The binder, a nanobody, covers a surface of helices, loops and short stretches of strand on a flavin reductase like domain-containing protein from Eubacteriales. The complexes described here are computer models, and every binding outcome is predicted from them, not measured.

Target sequence: MHQFQSYPIDLLELNPFTKLSDEWMIITSGNQDKVNGMTASWGGLGVLWGQNTAFIFVRENRYTREFIDNGDSFSCTFFDKKYKNDLKYFGVVSGRQEDKFKTSGLNVNYSNDVPFVDEGNFVLICRKMAAVPITEAHFLNPEIKEKWYSGKEENNFHTMYVGEITEILAR

Starting nanobody: QLQLVESGGGLVQAGGSLRLSCTASGSKGNMGWFRQGPGKEREFVAYIVDDGSVVYYADSVKGRFTISRDNAKNTLYLQMNSLKSEDTAVYYCAALYSVDDELSVWGKGTRVTVSS

In silico complex, binder last:
Amino acid sequence: MHQFQSYPIDLLELNPFTKLSDEWMIITSGNQDKVNGMTASWGGLGVLWGQNTAFIFVRENRYTREFIDNGDSFSCTFFDKKYKNDLKYFGVVSGRQEDKFKTSGLNVNYSNDVPFVDEGNFVLICRKMAAVPITEAHFLNPEIKEKWYSGKEENNFHTMYVGEITEILAR
Amino acid sequence: QLQLVESGGGLVQAGGSLRLSCTASGSKGNMGWFRQGPGKEREFVAYIVDDGSVVYYADSVKGRFTISRDNAKNTLYLQMNSLKSEDTAVYYCAALYSVDDELSVWGKGTRVTVSS
């Protein structure tokens, strides 16, 4: 049985572009009483305010946003490709009416009270540092706003959450 | 351009059954059934992966509804048994291509009314 272990960030060898766009992640937030998660393939890894940082993007209407807004933390869990169908499910189904963990059979685990998905193989544990709403006025290229924030998504902008990476778990 | 056409809706008594169909005009992917009841937001019903090997159900329909697909016919099905009045809704078929809200195609819906 492989257990999650703390992983030193200085030893990471990964390509964030393919890790995000091809592997995807489940963003998880909440506490021992209630947890929710959603799949995302957009994000960033970097350094901001002197901290190792994860940048995540969550639309205003996603149920997970309420959990992130109401708490101090979130996690990003990455998976072996055999879980890809579960990730697709987490990306399109709302947790507002559905317990996605129960339905999928994926399990919640915790690190210092921060929930994450136990079936993952690489986990970023994050402390929330900032929430930066994207608004219509921020688009310098109107084609981006038209493609992603029109029609059914009219006014459904993303908020960028900026999280300090406090722990990396790997197995 | 992908088009989805639902059929099989109608009026049925509580405890009865209906089978919904959704025919796709083109390429396949993961697909699902969603519904919108009177005065409610659209909600998840059932979801099936592209090769049919994995299915997911909302708790409210588990054990009563069965999702399936016939990829040779580009058709998605929803068998609805033991129908209840709360199942009254417009049922939508959807083909889902992307995880980041690059959702692709929804049908126009088929109405199911369950009378007592």

Residues are numbered sequentially along each chain, not by an antibody scheme. Each step mutates the parent sequence, meaning the best binder so far.

How do N30Q and E102N alter the interaction? Binder N30 grazes target N85 and K88, and binder E102 grazes target W148. The predicted interaction is essentially unaltered, so the parent sequence stays. Q30 rests against target K88 and N102 just reaches target E153, apparently too little to matter.

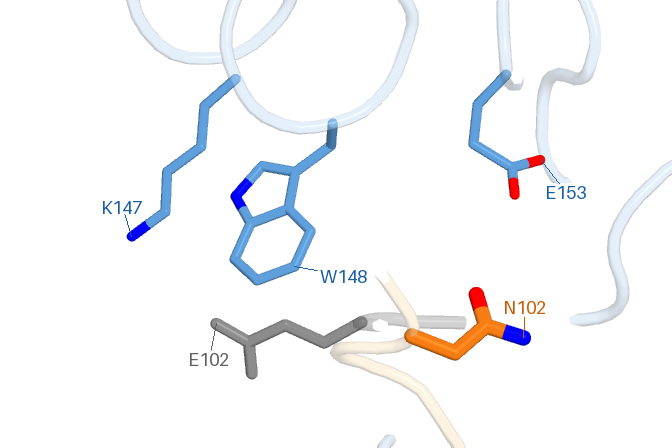
E102N beside target K147, W148 and E153, with the old side chain gray, the new one orange and target residues blue. In every panel, a dashed line is a polar contact in that particular model; a bond that most other predictions lack is treated as absent in the text.

How does the Y56N variant bind compared with the parent sequence? Binder Y56 hydrogen-bonds to target D86 and lies against Y89, T103 and S104. The variant is predicted to bind far more weakly and is dropped. No reliable pose emerges; asparagine is probably too small to span the tyrosine's partners.

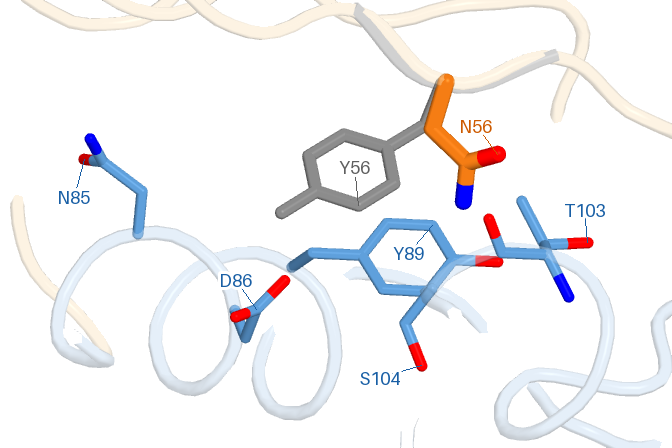
Y56N laid onto the earlier design's pose, with target N85, D86, Y89, T103 and S104.

Do Y56H and D100L weaken or strengthen binding? They replace that same tyrosine and an aspartate that contacts target A40, S41 and W42, hydrogen-bonding to the latter two. They weaken predicted binding greatly, and neither is kept. The binder cannot be placed with confidence. Losing the tyrosine could suffice to explain this, so leucine's effect is unknown.

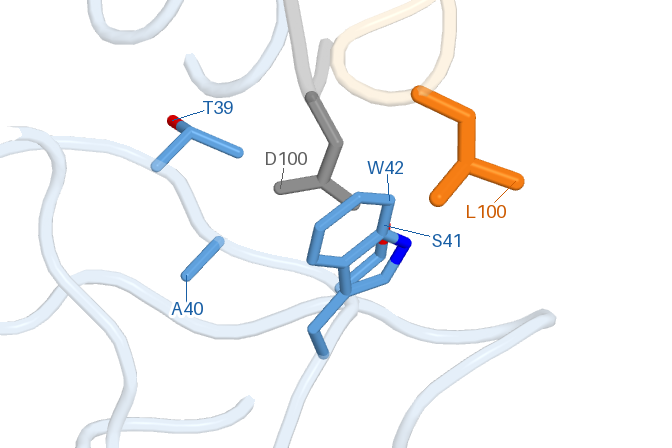
D100L with target T39, A40, S41 and W42.

Do N30D and S104D affect binding? Binder N30 only brushes target N85 and K88, while binder S104 has no lasting contact. They seem to: predicted binding improves greatly, and both enter the parent sequence. D30 forms a salt bridge with target K88, while D104 still lacks a steady partner. Elsewhere, binder Y56 gains a hydrogen bond to the target N85 backbone, and binder D100 loses its bonds to target S41. The new charge pair is a plausible cause, though neither mutation is tested alone.

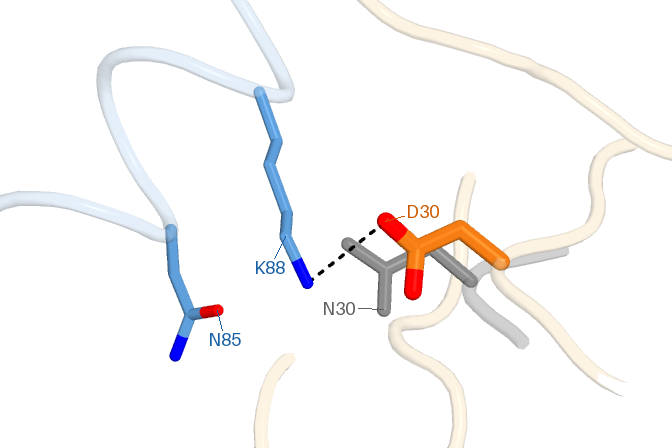
N30D with target N85 and K88.

What do D30E and D100R do to the interaction? Binder D30 pairs with target K88; binder D100, as now modeled, touches target W42, pairs with R59 and hydrogen-bonds to H158. The computed interaction is diminished, and both are discarded. E30 preserves the salt bridge, but R100 only skims target S41, W42 and W148. Reversing a charge that had paired with target R59 may be the cost, although E30 could contribute.

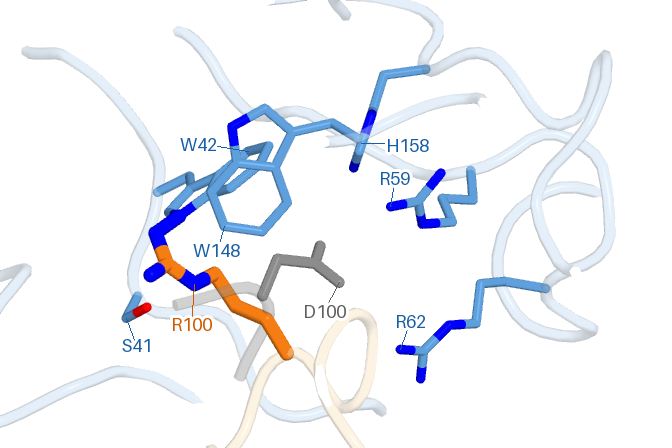
D100R with target S41, W42, R59, R62, W148 and H158.

How does the V49I variant compare with the parent sequence? Binder V49 sits against target N85. The variant is expected to bind about as well, and valine stays. Isoleucine meets the same residue, so its extra carbon seems to add nothing.

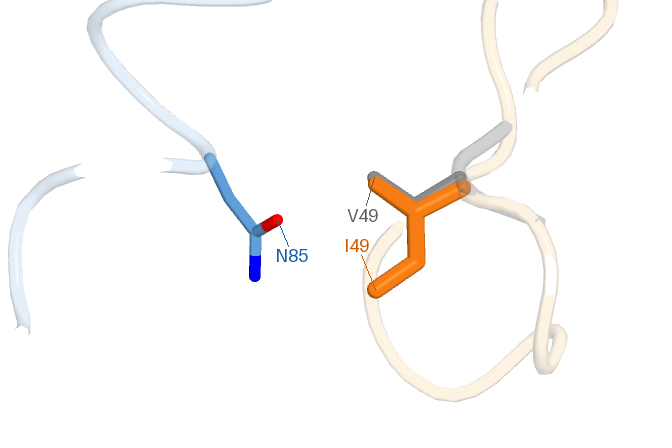
V49I with target N85.

Is binding weakened or strengthened by V54S and L96F? Binder V54 touches target N85, and binder L96 touches target V92. It is strengthened in the prediction, and both are carried forward. S54 adds a hydrogen bond to target N85, as does neighboring binder S53, while F96 remains on target V92. A hydroxyl suits asparagine's polar amide, and a ring may cover valine more fully; either could account for the gain.

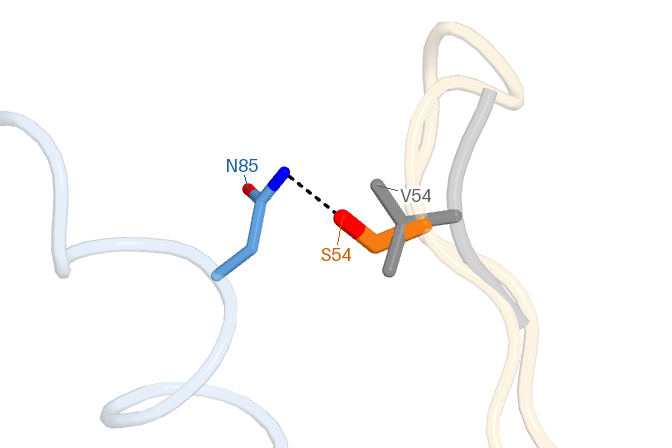
V54S with target N85.

Does V49Y affect binding? The binder's valine still rests on target N85. It seems to: predicted binding weakens sharply, and the mutation is rejected. There is no dependable pose to inspect, but a site that accepts valine and isoleucine may lack room for tyrosine.

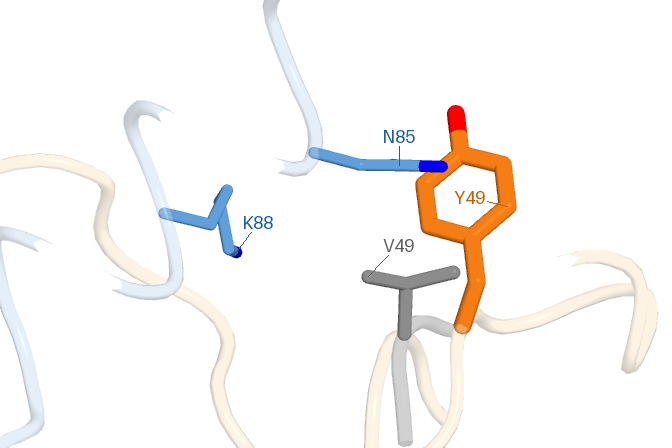
V49Y with target N85 and K88.

How do Y47W and E102S change the interaction? Binder Y47 lies across target K88, Y89 and V92, and binder E102 touches the like-charged target E153. The modeled interaction is greatly diminished, so the parent sequence stands. W47 retains only target V92, and S102 makes glancing contact with target R59, K152 and E153. The bulkier ring may fit poorly, outweighing any relief from repulsion, but the two effects are not separated.

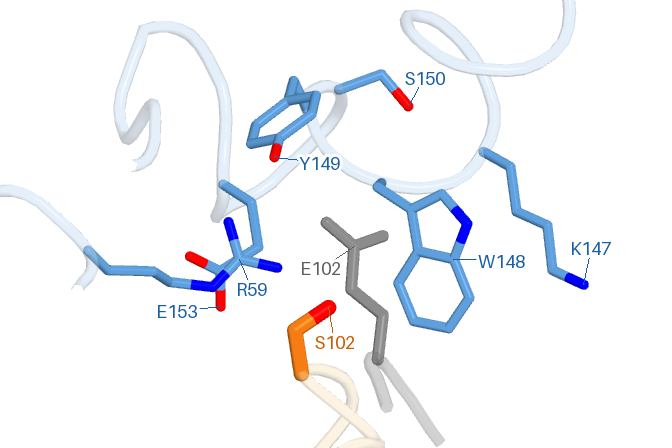
E102S with target R59, K147, W148, Y149, S150 and E153.

How does the D100I variant bind relative to the parent sequence? Here binder D100 contacts target A40, S41 and W42 and hydrogen-bonds to S41. The variant is predicted to bind more tightly and becomes the parent sequence. I100 settles against target W24 and S41, while binder V99 trades target W24 and T39 for K88 and V92. Nonpolar contact with tryptophan may be worth more than the hydrogen bonds of an aspartate, which is costly to strip of water.

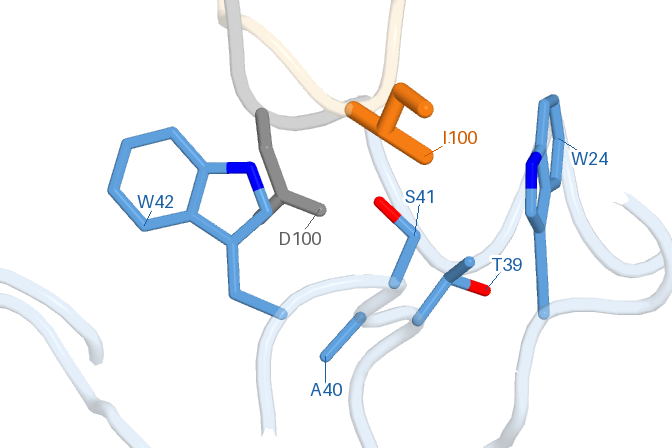
D100I with target W24, T39, A40, S41 and W42.

Do Y97L and D101R weaken or strengthen binding? Binder Y97 has no consistent partner, and binder D101 leans on target W148. Neither, as predicted binding holds roughly steady, and the pair is not adopted. L97 likewise finds no partner, R101 only grazes target W148, and binder E102 loses a salt bridge to target R62. The contacts do not explain why these losses cost so little.

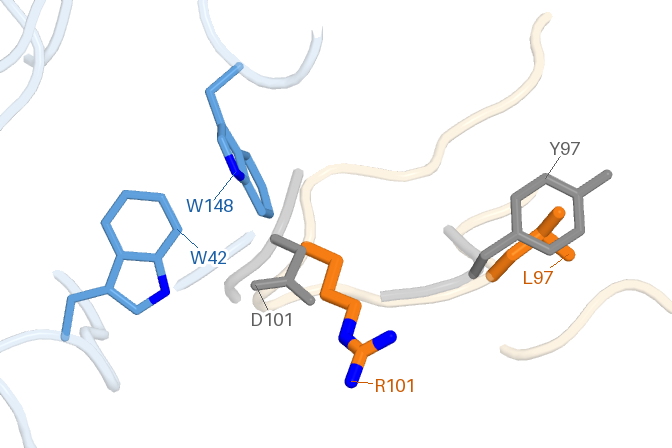
D101R and Y97L with target W42 and W148.

Do Y56R and I100V make a difference to binding? Binder Y56 hydrogen-bonds to target N85 and D86 and contacts Y89, T103 and S104; binder I100 meets target W24 and S41. They appear to: predicted binding weakens, and both are set aside. V100 keeps the same partners. R56 forms a salt bridge with target D86 and still touches Y89, but that probably cannot replace the tyrosine's broader fit.

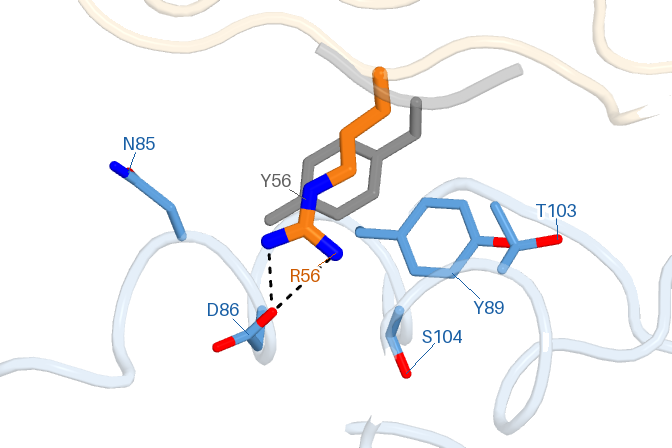
Y56R with target N85, D86, Y89, T103 and S104.

How is the interaction altered by Y56L and F96Y? Binder Y56 has the partners just described, and binder F96 covers target V92. The predicted interaction is much diminished, and neither is retained. Y96 stays on target V92, but L56 reaches only target Y89, and binder S53 loses its hydrogen bond to target N85. Y96 may share the blame, but hydrophobicity alone seems insufficient at position 56.

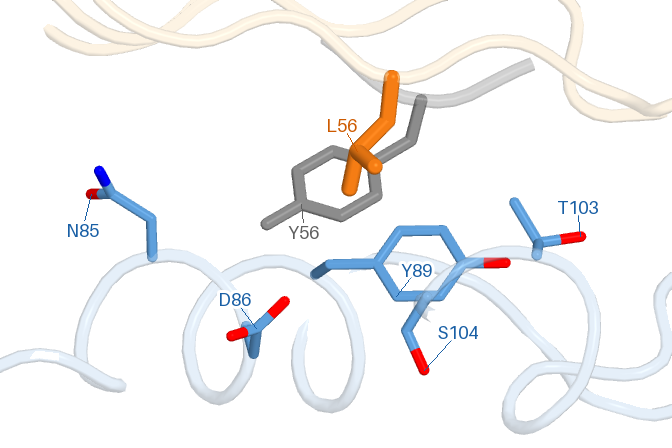
Y56L with target N85, D86, Y89, T103 and S104.

How does a variant with I100E and D104S compare with the parent sequence? Binder I100 contacts target W24 and S41, and binder D104 now has a salt bridge to target K152. The variant is computed to bind more weakly and is dropped. E100 hydrogen-bonds to the target S41 backbone and touches W42 but leaves W24, while binder S104 merely brushes target K152. Both the lost nonpolar contact and the lost charge pair may matter.

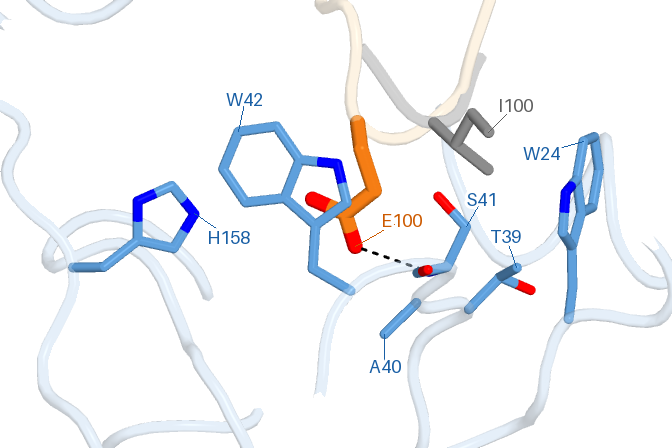
I100E with target W24, T39, A40, S41, W42 and H158.

Does D101R alone weaken or strengthen binding? Binder D101 rests on target W148. The mutation weakens predicted binding, so aspartate stays. R101 still contacts target W148 but brings its positive charge near K147, suggesting repulsion. That approach is not seen alongside Y97L, which may be why the earlier pair is tolerated.

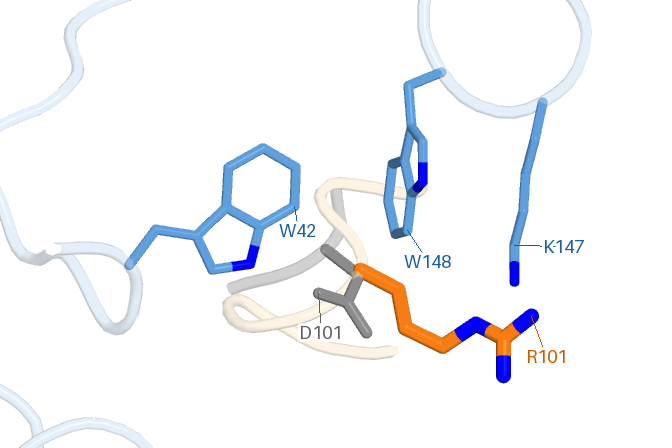
D101R with target W42, K147 and W148.

Which design comes out best? It carries N30D, V54S, L96F, D100I and S104D, has a confidently modeled interface, and is predicted to bind far better than the start.

Final sequence: QLQLVESGGGLVQAGGSLRLSCTASGSKGDMGWFRQGPGKEREFVAYIVDDGSSVYYADSVKGRFTISRDNAKNTLYLQMNSLKSEDTAVYYCAAFYSVIDELDVWGKGTRVTVSS

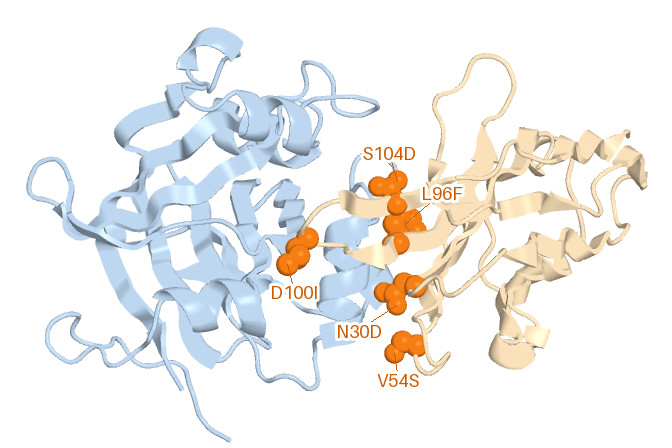
The whole final complex, with the target pale blue, the binder pale orange and side chains that differ from the start as orange spheres.

What does this target want from a binder? The predictions favor aromatic cover around target Y89 and V92, supplied by binder F44, Y47, Y56 and F96. Y56 combines ring contact with hydrogen bonding, and every variant replacing it fares worse. They also favor a compact nonpolar residue at binder position 49 and isoleucine at 100, against target W24.

Around this core, the favored design offers S53 and S54 to target N85 and matches acids to the target's basic residues: binder D30 to K88, D59 to K102, E102 to R59 and R62, and D104 to K152, though none of these pairings is tested alone. The predictions argue against tyrosine at binder position 49 and a lone change to arginine at 101 and, less certainly because they come from paired mutations, against tryptophan at 47 and arginine or glutamate at 100.